The target is a DUF4440 domain-containing protein from Alteromonadales.

Target sequence: MTQKITQELLDELISLERQLLEPNVRESKERLSVMLDDDFYEISANGLLFNKRHVLSRLPNEKVPQFYNQDFRGQMLAENIAQLTYQAAYRRNAYSNLQYSFRMSIWRKNTSSWQLLFHQGTPSPEFALKYD

Starting minibinder: GAEERKRQVKALRKEANRLVKKHNGLYEANIGNASDKDFQRELKKVFDKTTKVFYKLYDLYEKSGGKGVKEYKKVEKEYDKVDHNYKKVMAAN

A model of the two together, with the target as the first chain:
Amino acid sequence: MTQKITQELLDELISLERQLLEPNVRESKERLSVMLDDDFYEISANGLLFNKRHVLSRLPNEKVPQFYNQDFRGQMLAENIAQLTYQAAYRRNAYSNLQYSFRMSIWRKNTSSWQLLFHQGTPSPEFALKYD
Amino acid sequence: GAEERKRQVKALRKEANRLVKKHNGLYEANIGNASDKDFQRELKKVFDKTTKVFYKLYDLYEKSGGKGVKEYKKVEKEYDKVDHNYKKVMAAN
């Protein structure tokens, strides 16, 4: 039975989601390794499956795109497991078209910290970007 | 200036087309054995060069104040296909 997530925890998990998008975090295997669960995997919008090892080897070598995320919702799936959903948009640079998606993340609290366990993006129609 | 940037773009587009063709050729010939280390190593070499050329093109289009954005988007479409195929190979471990 799901239970409501506290606003405090929701804000914490949103902060962690946004940290994963920061250039200084994405360039650091050490920072990424701490934030990703050892069982982590994701399914990209293009239908490719990547595990933790793939992500640790890939992200530090990629150019960081422009990311926007908004309209976060969260719930507890179990005592130490939270689910987030949100709207996201990204583009490679100012001359690229924005790609829009709905994203889902599952976070699991291990001994001392919340780690990203699963992430999936689903392409979506365009939506208005919010700044607040 | 502007004439020099136009010459550079032309040269880089020709190089990008060559590299995309090479990447596609390697991909098509070897995708049946995606986990092969020699294939992955060779594809990575071509992919890294392709990425470098693509970002040089982006830099030149940006300095042109958006002039040539339609041509940039065509190159970006080809790069996206190359990027997708490369990632598919690397996901095979």

All structures and binding effects here are model predictions, not experimental findings.

## Trial 1: Position 23

What does p.His23Phe, in helix 1, do to the starting binder?

Prediction: Predicted affinity falls. His23 has no stable contact with the target, yet phenylalanine leaves the binding pose uncertain, an effect the contacts do not explain. The start remains the parent, meaning the best design so far.

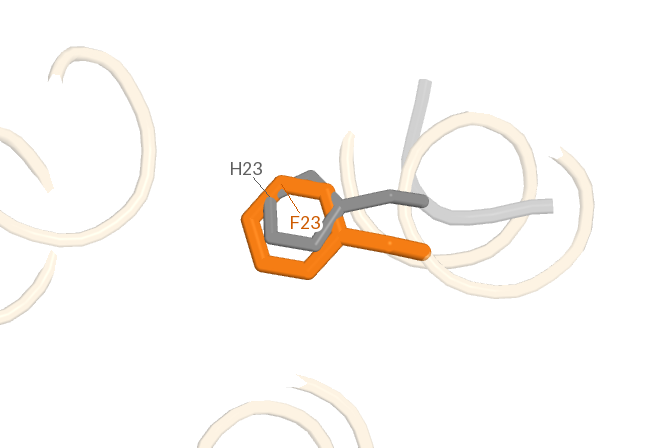
The p.His23Phe site, with the old side chain gray, the new one orange and no target residue (otherwise blue) near enough to draw. Dashes in these pictures mark polar contacts in a single prediction; some don't hold up in repeat predictions, and the text doesn't count them.

## Trial 2: Position 93

How does the binder respond to p.Asn93Tyr, in its terminal loop?

Prediction: It is predicted to bind more weakly. Binder Asn93 only grazes target His54, and the tyrosine variant cannot be placed reliably. Perhaps a large ring fits poorly at this edge.

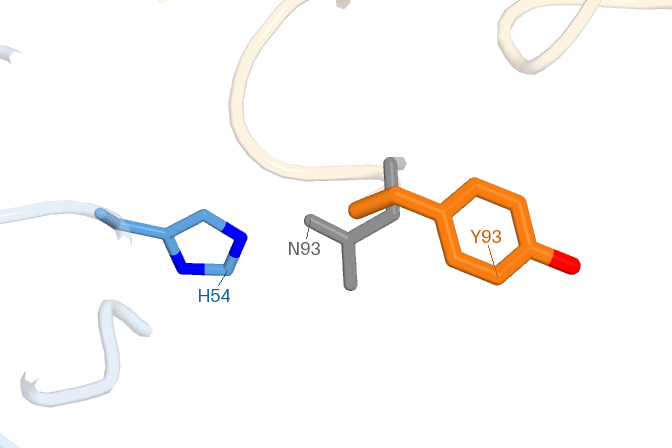
The p.Asn93Tyr variant laid onto the parent's pose, near target His54.

## Trial 3: Positions 72 and 93

What if p.Tyr72Arg, in helix 3, accompanies p.Asn93Tyr?

Prediction: Predicted affinity falls sharply, and no dependable pose emerges. The parent's Tyr72 hydrogen-bonds to target Asn93 and rests against target Tyr95. A flexible, charged arginine may substitute poorly for that ring, though it is not tested alone.

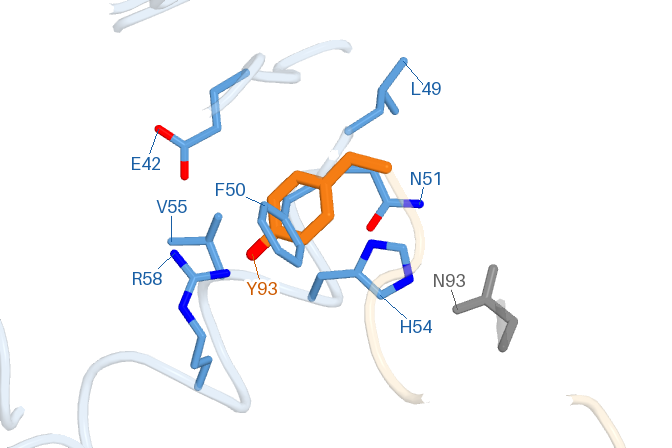
The p.Asn93Tyr site on the parent's pose, with target residues including Phe50, His54 and Arg58.

## Trial 4: Position 58

Does removing a hydroxyl from helix 2 through p.Tyr58Phe matter?

Prediction: Predicted affinity is about the same, and the parent stays. Tyr58 lies against target Asn93 and Tyr95, whereas phenylalanine meets target Arg92. Binder Glu76 also gains packing with that arginine while binder Phe54 and Tyr79 lose it, so the shifts may cancel.

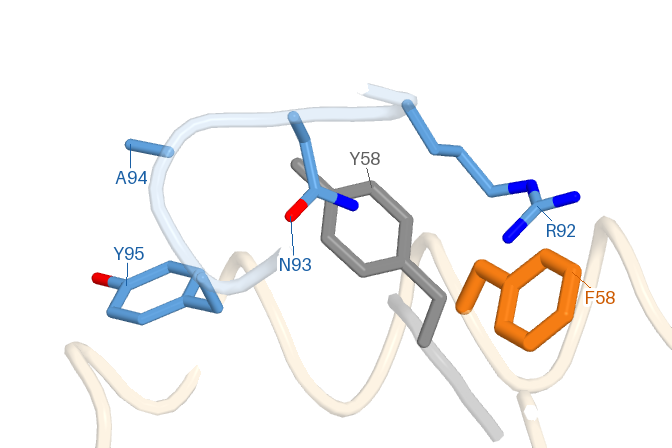
The p.Tyr58Phe change beside target Arg92, Asn93, Ala94 and Tyr95.

## Trial 5: Position 20

What follows from p.Val20Ile, which adds one carbon in helix 1?

Prediction: The predicted effect is strongly negative. Val20 makes no lasting target contact, but isoleucine leaves the complex poorly defined. The contacts offer no explanation; disturbed packing within the binder is one possibility.

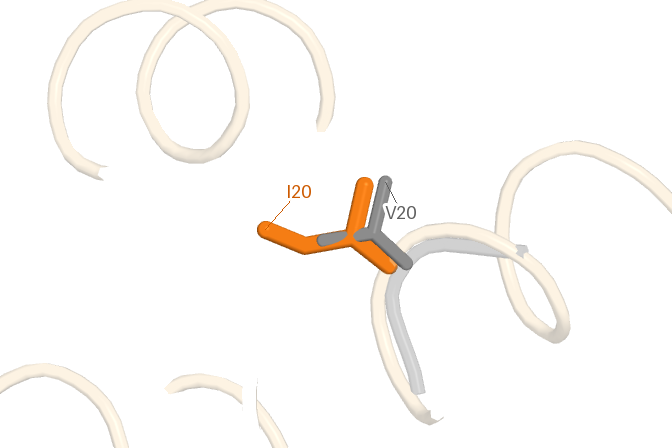
The p.Val20Ile variant laid onto the parent's pose, with no target residue in range.

## Trial 6: Positions 58, 73 and 76

How do p.Tyr58Thr in helix 2 and p.Lys73Phe and p.Glu76Asp in helix 3 fare together?

Prediction: Predicted affinity decreases greatly, and the pose becomes unreliable. In the parent, Tyr58 touches target Asn93 and Tyr95, and Lys73 hydrogen-bonds to target Asn97. Binder Glu76 forms a salt bridge with target Arg92 and a hydrogen bond with target Ser96. The shorter threonine and aspartate may not reach their partners, and phenylalanine cannot replace lysine's hydrogen bond, but no single change can be blamed.

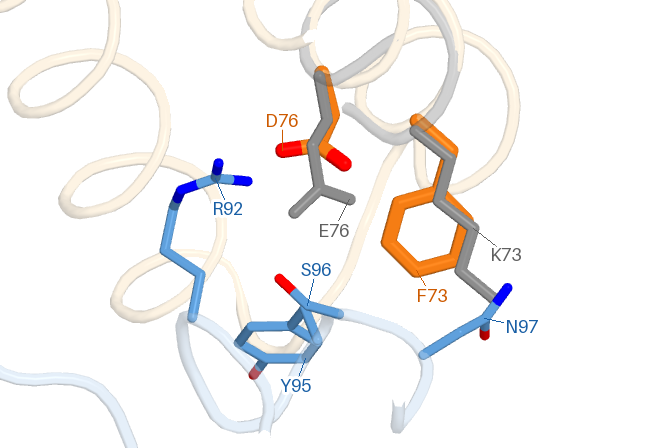
The p.Glu76Asp and p.Lys73Phe changes on the parent's pose, with target Arg92, Tyr95, Ser96 and Asn97.

## Trial 7: Position 40

What happens when p.Gln40Lys adds a positive charge to helix 2?

Prediction: The variant is predicted to bind more weakly. Gln40 has no consistent partner on the target, and the lysine variant's placement is uncertain, so the cause is unclear.

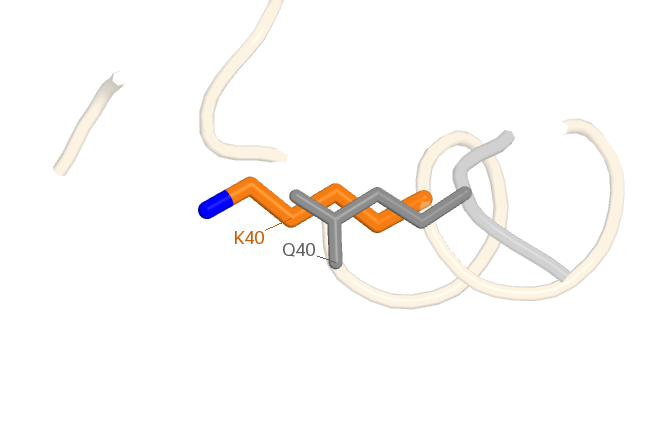
The p.Gln40Lys site, with no target residue close enough to show.

## Trial 8: Positions 58 and 84

What comes of pairing p.Tyr58Glu in helix 2 with p.His84Phe in helix 3?

Prediction: Predicted affinity rises sharply, and this variant becomes the parent. Glu58 trades tyrosine's packing against target Asn93 and Tyr95 for a salt bridge with target Lys63 and a hydrogen bond to target Asn93. Binder Tyr55 leaves target Arg92 and hydrogen-bonds to the backbone of target Lys63. Phe84 touches target Asn46 and Leu48, as histidine did. The new polar links may explain the gain, although this trial cannot separate the two changes.

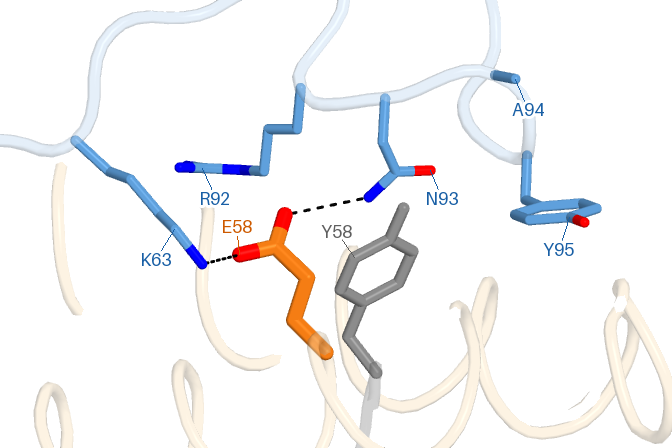
The p.Tyr58Glu change with target Lys63, Arg92, Asn93, Ala94 and Tyr95.

## Trial 9: Position 87

How does p.Lys87Trp, in helix 3, affect the new parent?

Prediction: The variant is predicted to bind more tightly and is carried forward. Lys87 lies against target Phe50 and Arg58 and pairs with target Glu62, but its positive charge sits near that of the arginine. Tryptophan gives up the salt bridge and keeps the packing. It plausibly removes repulsion while offering a broader surface to both neighbours.

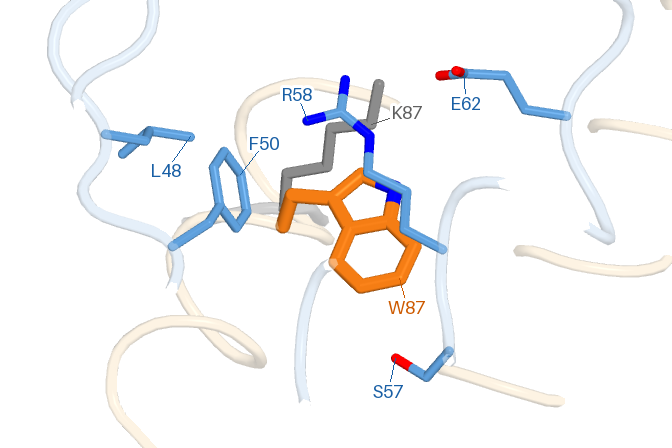
The p.Lys87Trp change among target Leu48, Phe50, Ser57, Arg58 and Glu62.

## Trial 10: Positions 54 and 55

What if p.Phe54Ile and p.Tyr55Arg replace adjacent aromatics in helix 2?

Prediction: Predicted affinity falls steeply. Ile54 loses phenylalanine's contact with target Arg92. Arg55 merely skims target Asn61, Glu62 and Lys63, whereas tyrosine both leans on that lysine and hydrogen-bonds to its backbone. Either loss could matter, as could placing a positive charge beside the lysine.

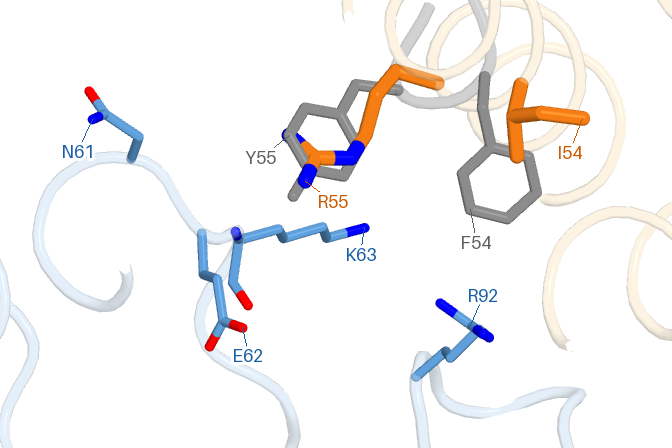
The p.Tyr55Arg and p.Phe54Ile changes with target Asn61, Glu62, Lys63 and Arg92.

## Trial 11: Positions 84 and 91

What is the joint effect of p.Phe84His and p.Ala91Val in helix 3?

Prediction: The predicted effect is roughly neutral, and neither is kept. His84 retains contact with target Leu48 but not target Asn46. Where Ala91 touches only target Phe50, valine also reaches target Leu48 and His54. Binder Asn93, however, loses a backbone hydrogen bond with target Arg53.

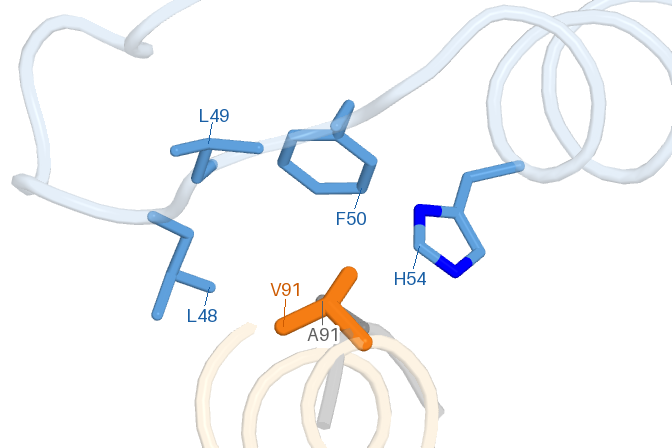
The p.Ala91Val change with target Leu48, Leu49, Phe50 and His54.

## Trial 12: Position 91

What does p.Ala91Val do alone?

Prediction: Predicted affinity holds about level, so the parent stays. Valine adds target His54 to its Phe50 contact, perhaps offset by losses elsewhere, including the hydrogen bond with target Arg53. Comparison with trial 11 suggests that histidine and phenylalanine serve similarly at binder position 84, pointing to Glu58 as the likelier source of trial 8's gain.

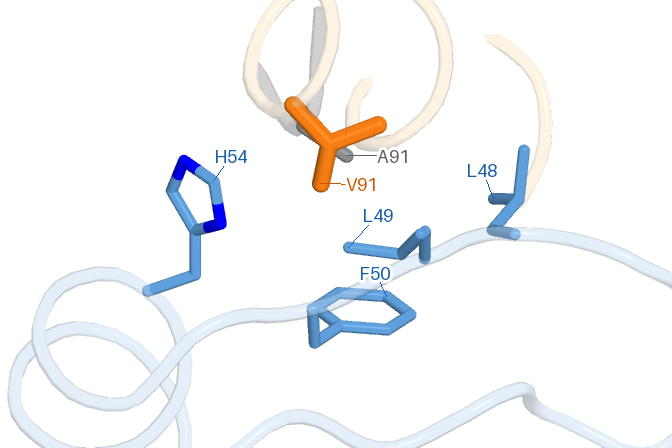
The p.Ala91Val site facing target Leu48, Leu49, Phe50 and His54.

## Trial 13: Position 72

How does p.Tyr72Leu, in helix 3, compare with the parent?

Prediction: Predicted affinity is essentially unchanged, and tyrosine stays. Leucine loses the hydrogen bond to target Asn93 and hardly reaches that residue, while binder Asp83 gains a salt bridge with target Arg92. The hydrogen bond appears dispensable here, or is compensated.

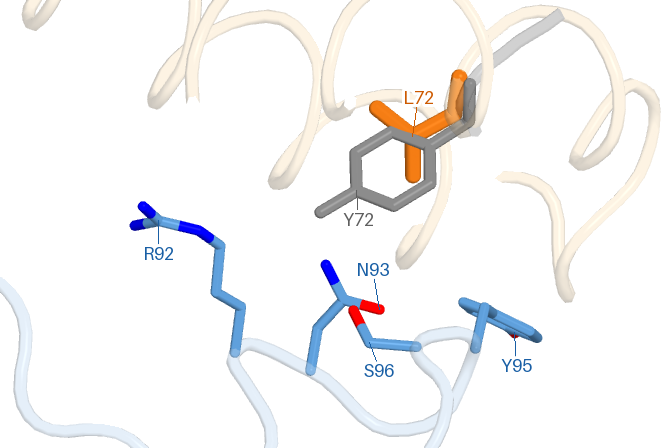
The p.Tyr72Leu change near target Arg92, Asn93, Tyr95 and Ser96.

## Trial 14: Positions 61, 73 and 91

What results when p.Tyr61Met in helix 2 joins p.Lys73Phe and p.Ala91Val in helix 3?

Prediction: Predicted affinity increases, and all three enter the parent. Flexible Met61 settles against target Tyr95, which tyrosine only brushed. Phe73 exchanges lysine's hydrogen bond to target Asn97 for packing against target Ser96, which loses its hydrogen bond with binder Glu76. Val91 extends beyond target Phe50 to Leu48, Leu49 and His54. Better nonpolar packing may be responsible, though valine alone brought no gain.

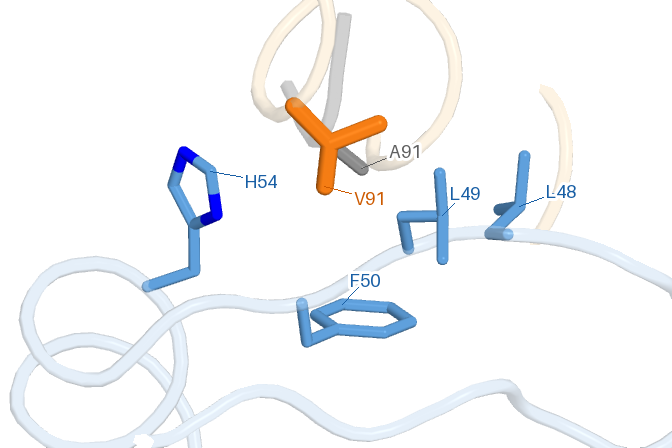
The p.Ala91Val change amid target Leu48, Leu49, Phe50 and His54.

## Trial 15: Position 91

What does a longer side chain, p.Val91Leu, do at the end of helix 3?

Prediction: The predicted effect is negative. Leucine meets the same target residues as valine, while binder Lys88 loses contact with target Leu48. The extra bulk may crowd this patch without reaching anything new.

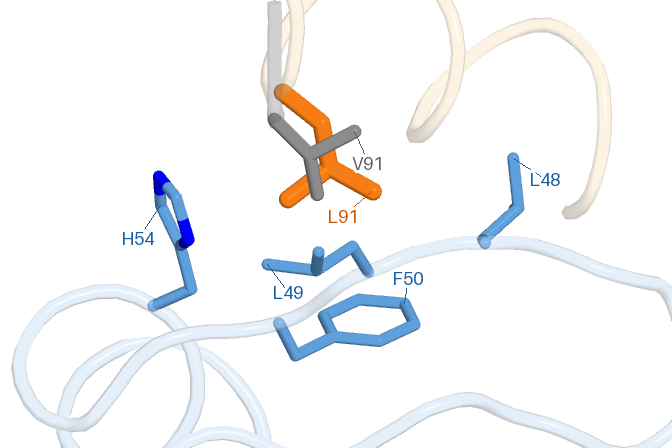
The p.Val91Leu change with target Leu48, Leu49, Phe50 and His54.

## Trial 16: Position 88

Does p.Lys88Arg, which preserves a charge in helix 3, make a difference?

Prediction: Predicted affinity stays much the same, and lysine is retained. Both side chains lie against target Leu48, probably through their hydrocarbon stems. Binder Asn93 regains its backbone hydrogen bond with target Arg53, without evident benefit.

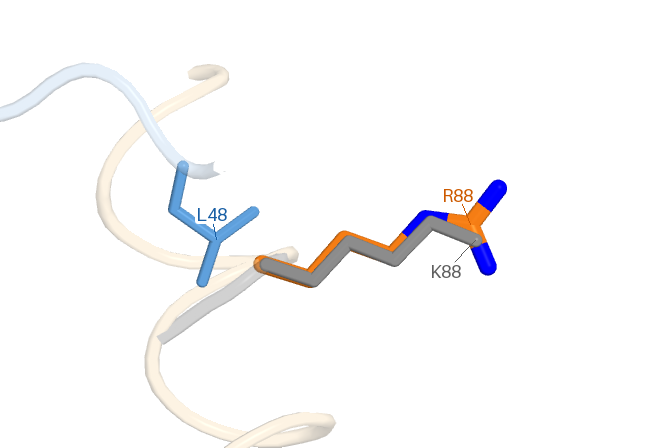
The p.Lys88Arg change beside target Leu48.

## Trial 17: Position 73

How does the binder respond to p.Phe73Leu in helix 3?

Prediction: The predicted effect is about neutral, so the parent stands. Phenylalanine rests against target Ser96, whereas leucine only grazes it and target Tyr95. Binder Glu76 recovers its hydrogen bond to that serine and, with binder Tyr79, packs against target Arg92, which may compensate.

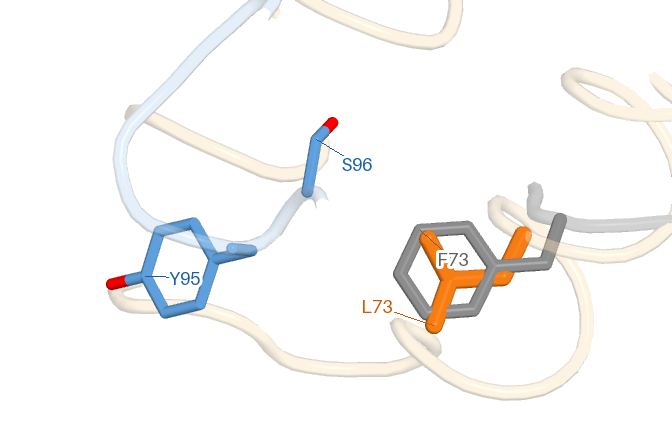
The p.Phe73Leu change beside target Tyr95 and Ser96.

## The resulting design

The best design overall comes from trial 14 and is predicted to bind far more tightly than the start. It carries p.Tyr58Glu, p.Tyr61Met, p.Lys73Phe, p.His84Phe, p.Lys87Trp and p.Ala91Val, and its interface is modelled with confidence.

Final sequence: GAEERKRQVKALRKEANRLVKKHNGLYEANIGNASDKDFQRELKKVFDKTTKVFYKLEDLMEKSGGKGVKEYFKVEKEYDKVDFNYWKVMVAN

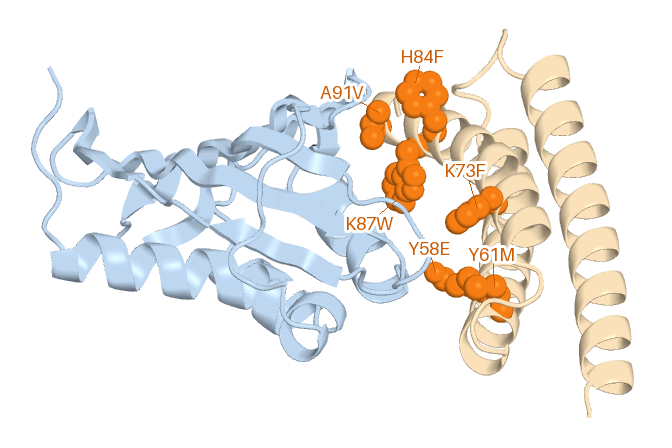
The final complex, with the target pale blue, the binder pale orange and side chains that differ from the start as orange spheres.

## What does this target want?

At the target's loops, the predictions favor acidic side chains: binder Glu58 and Glu62 pair with target Lys63, and binder Glu76 and Asp80 with target Arg92. They also favor keeping the binder's aromatic Phe54 and Tyr55 against those basic residues. Binder Met61 covers target Tyr95, though its individual contribution is untested.

Along the target's Leu48 to Phe50 strand and the adjoining helix, the predictions favor a large, uncharged ring at binder position 87 and a compact residue, alanine or valine, at 91. The binder tolerates leucine at 72 or 73, histidine at 84 and arginine at 88.

The predictions disfavor lysine at binder position 87 beside target Arg58, leucine at binder position 91 and tyrosine at the binder's last residue. They also argue for keeping binder Val20, His23 and Gln40, where the changes tried lower predicted affinity even though the original residues make no stable contact with the target.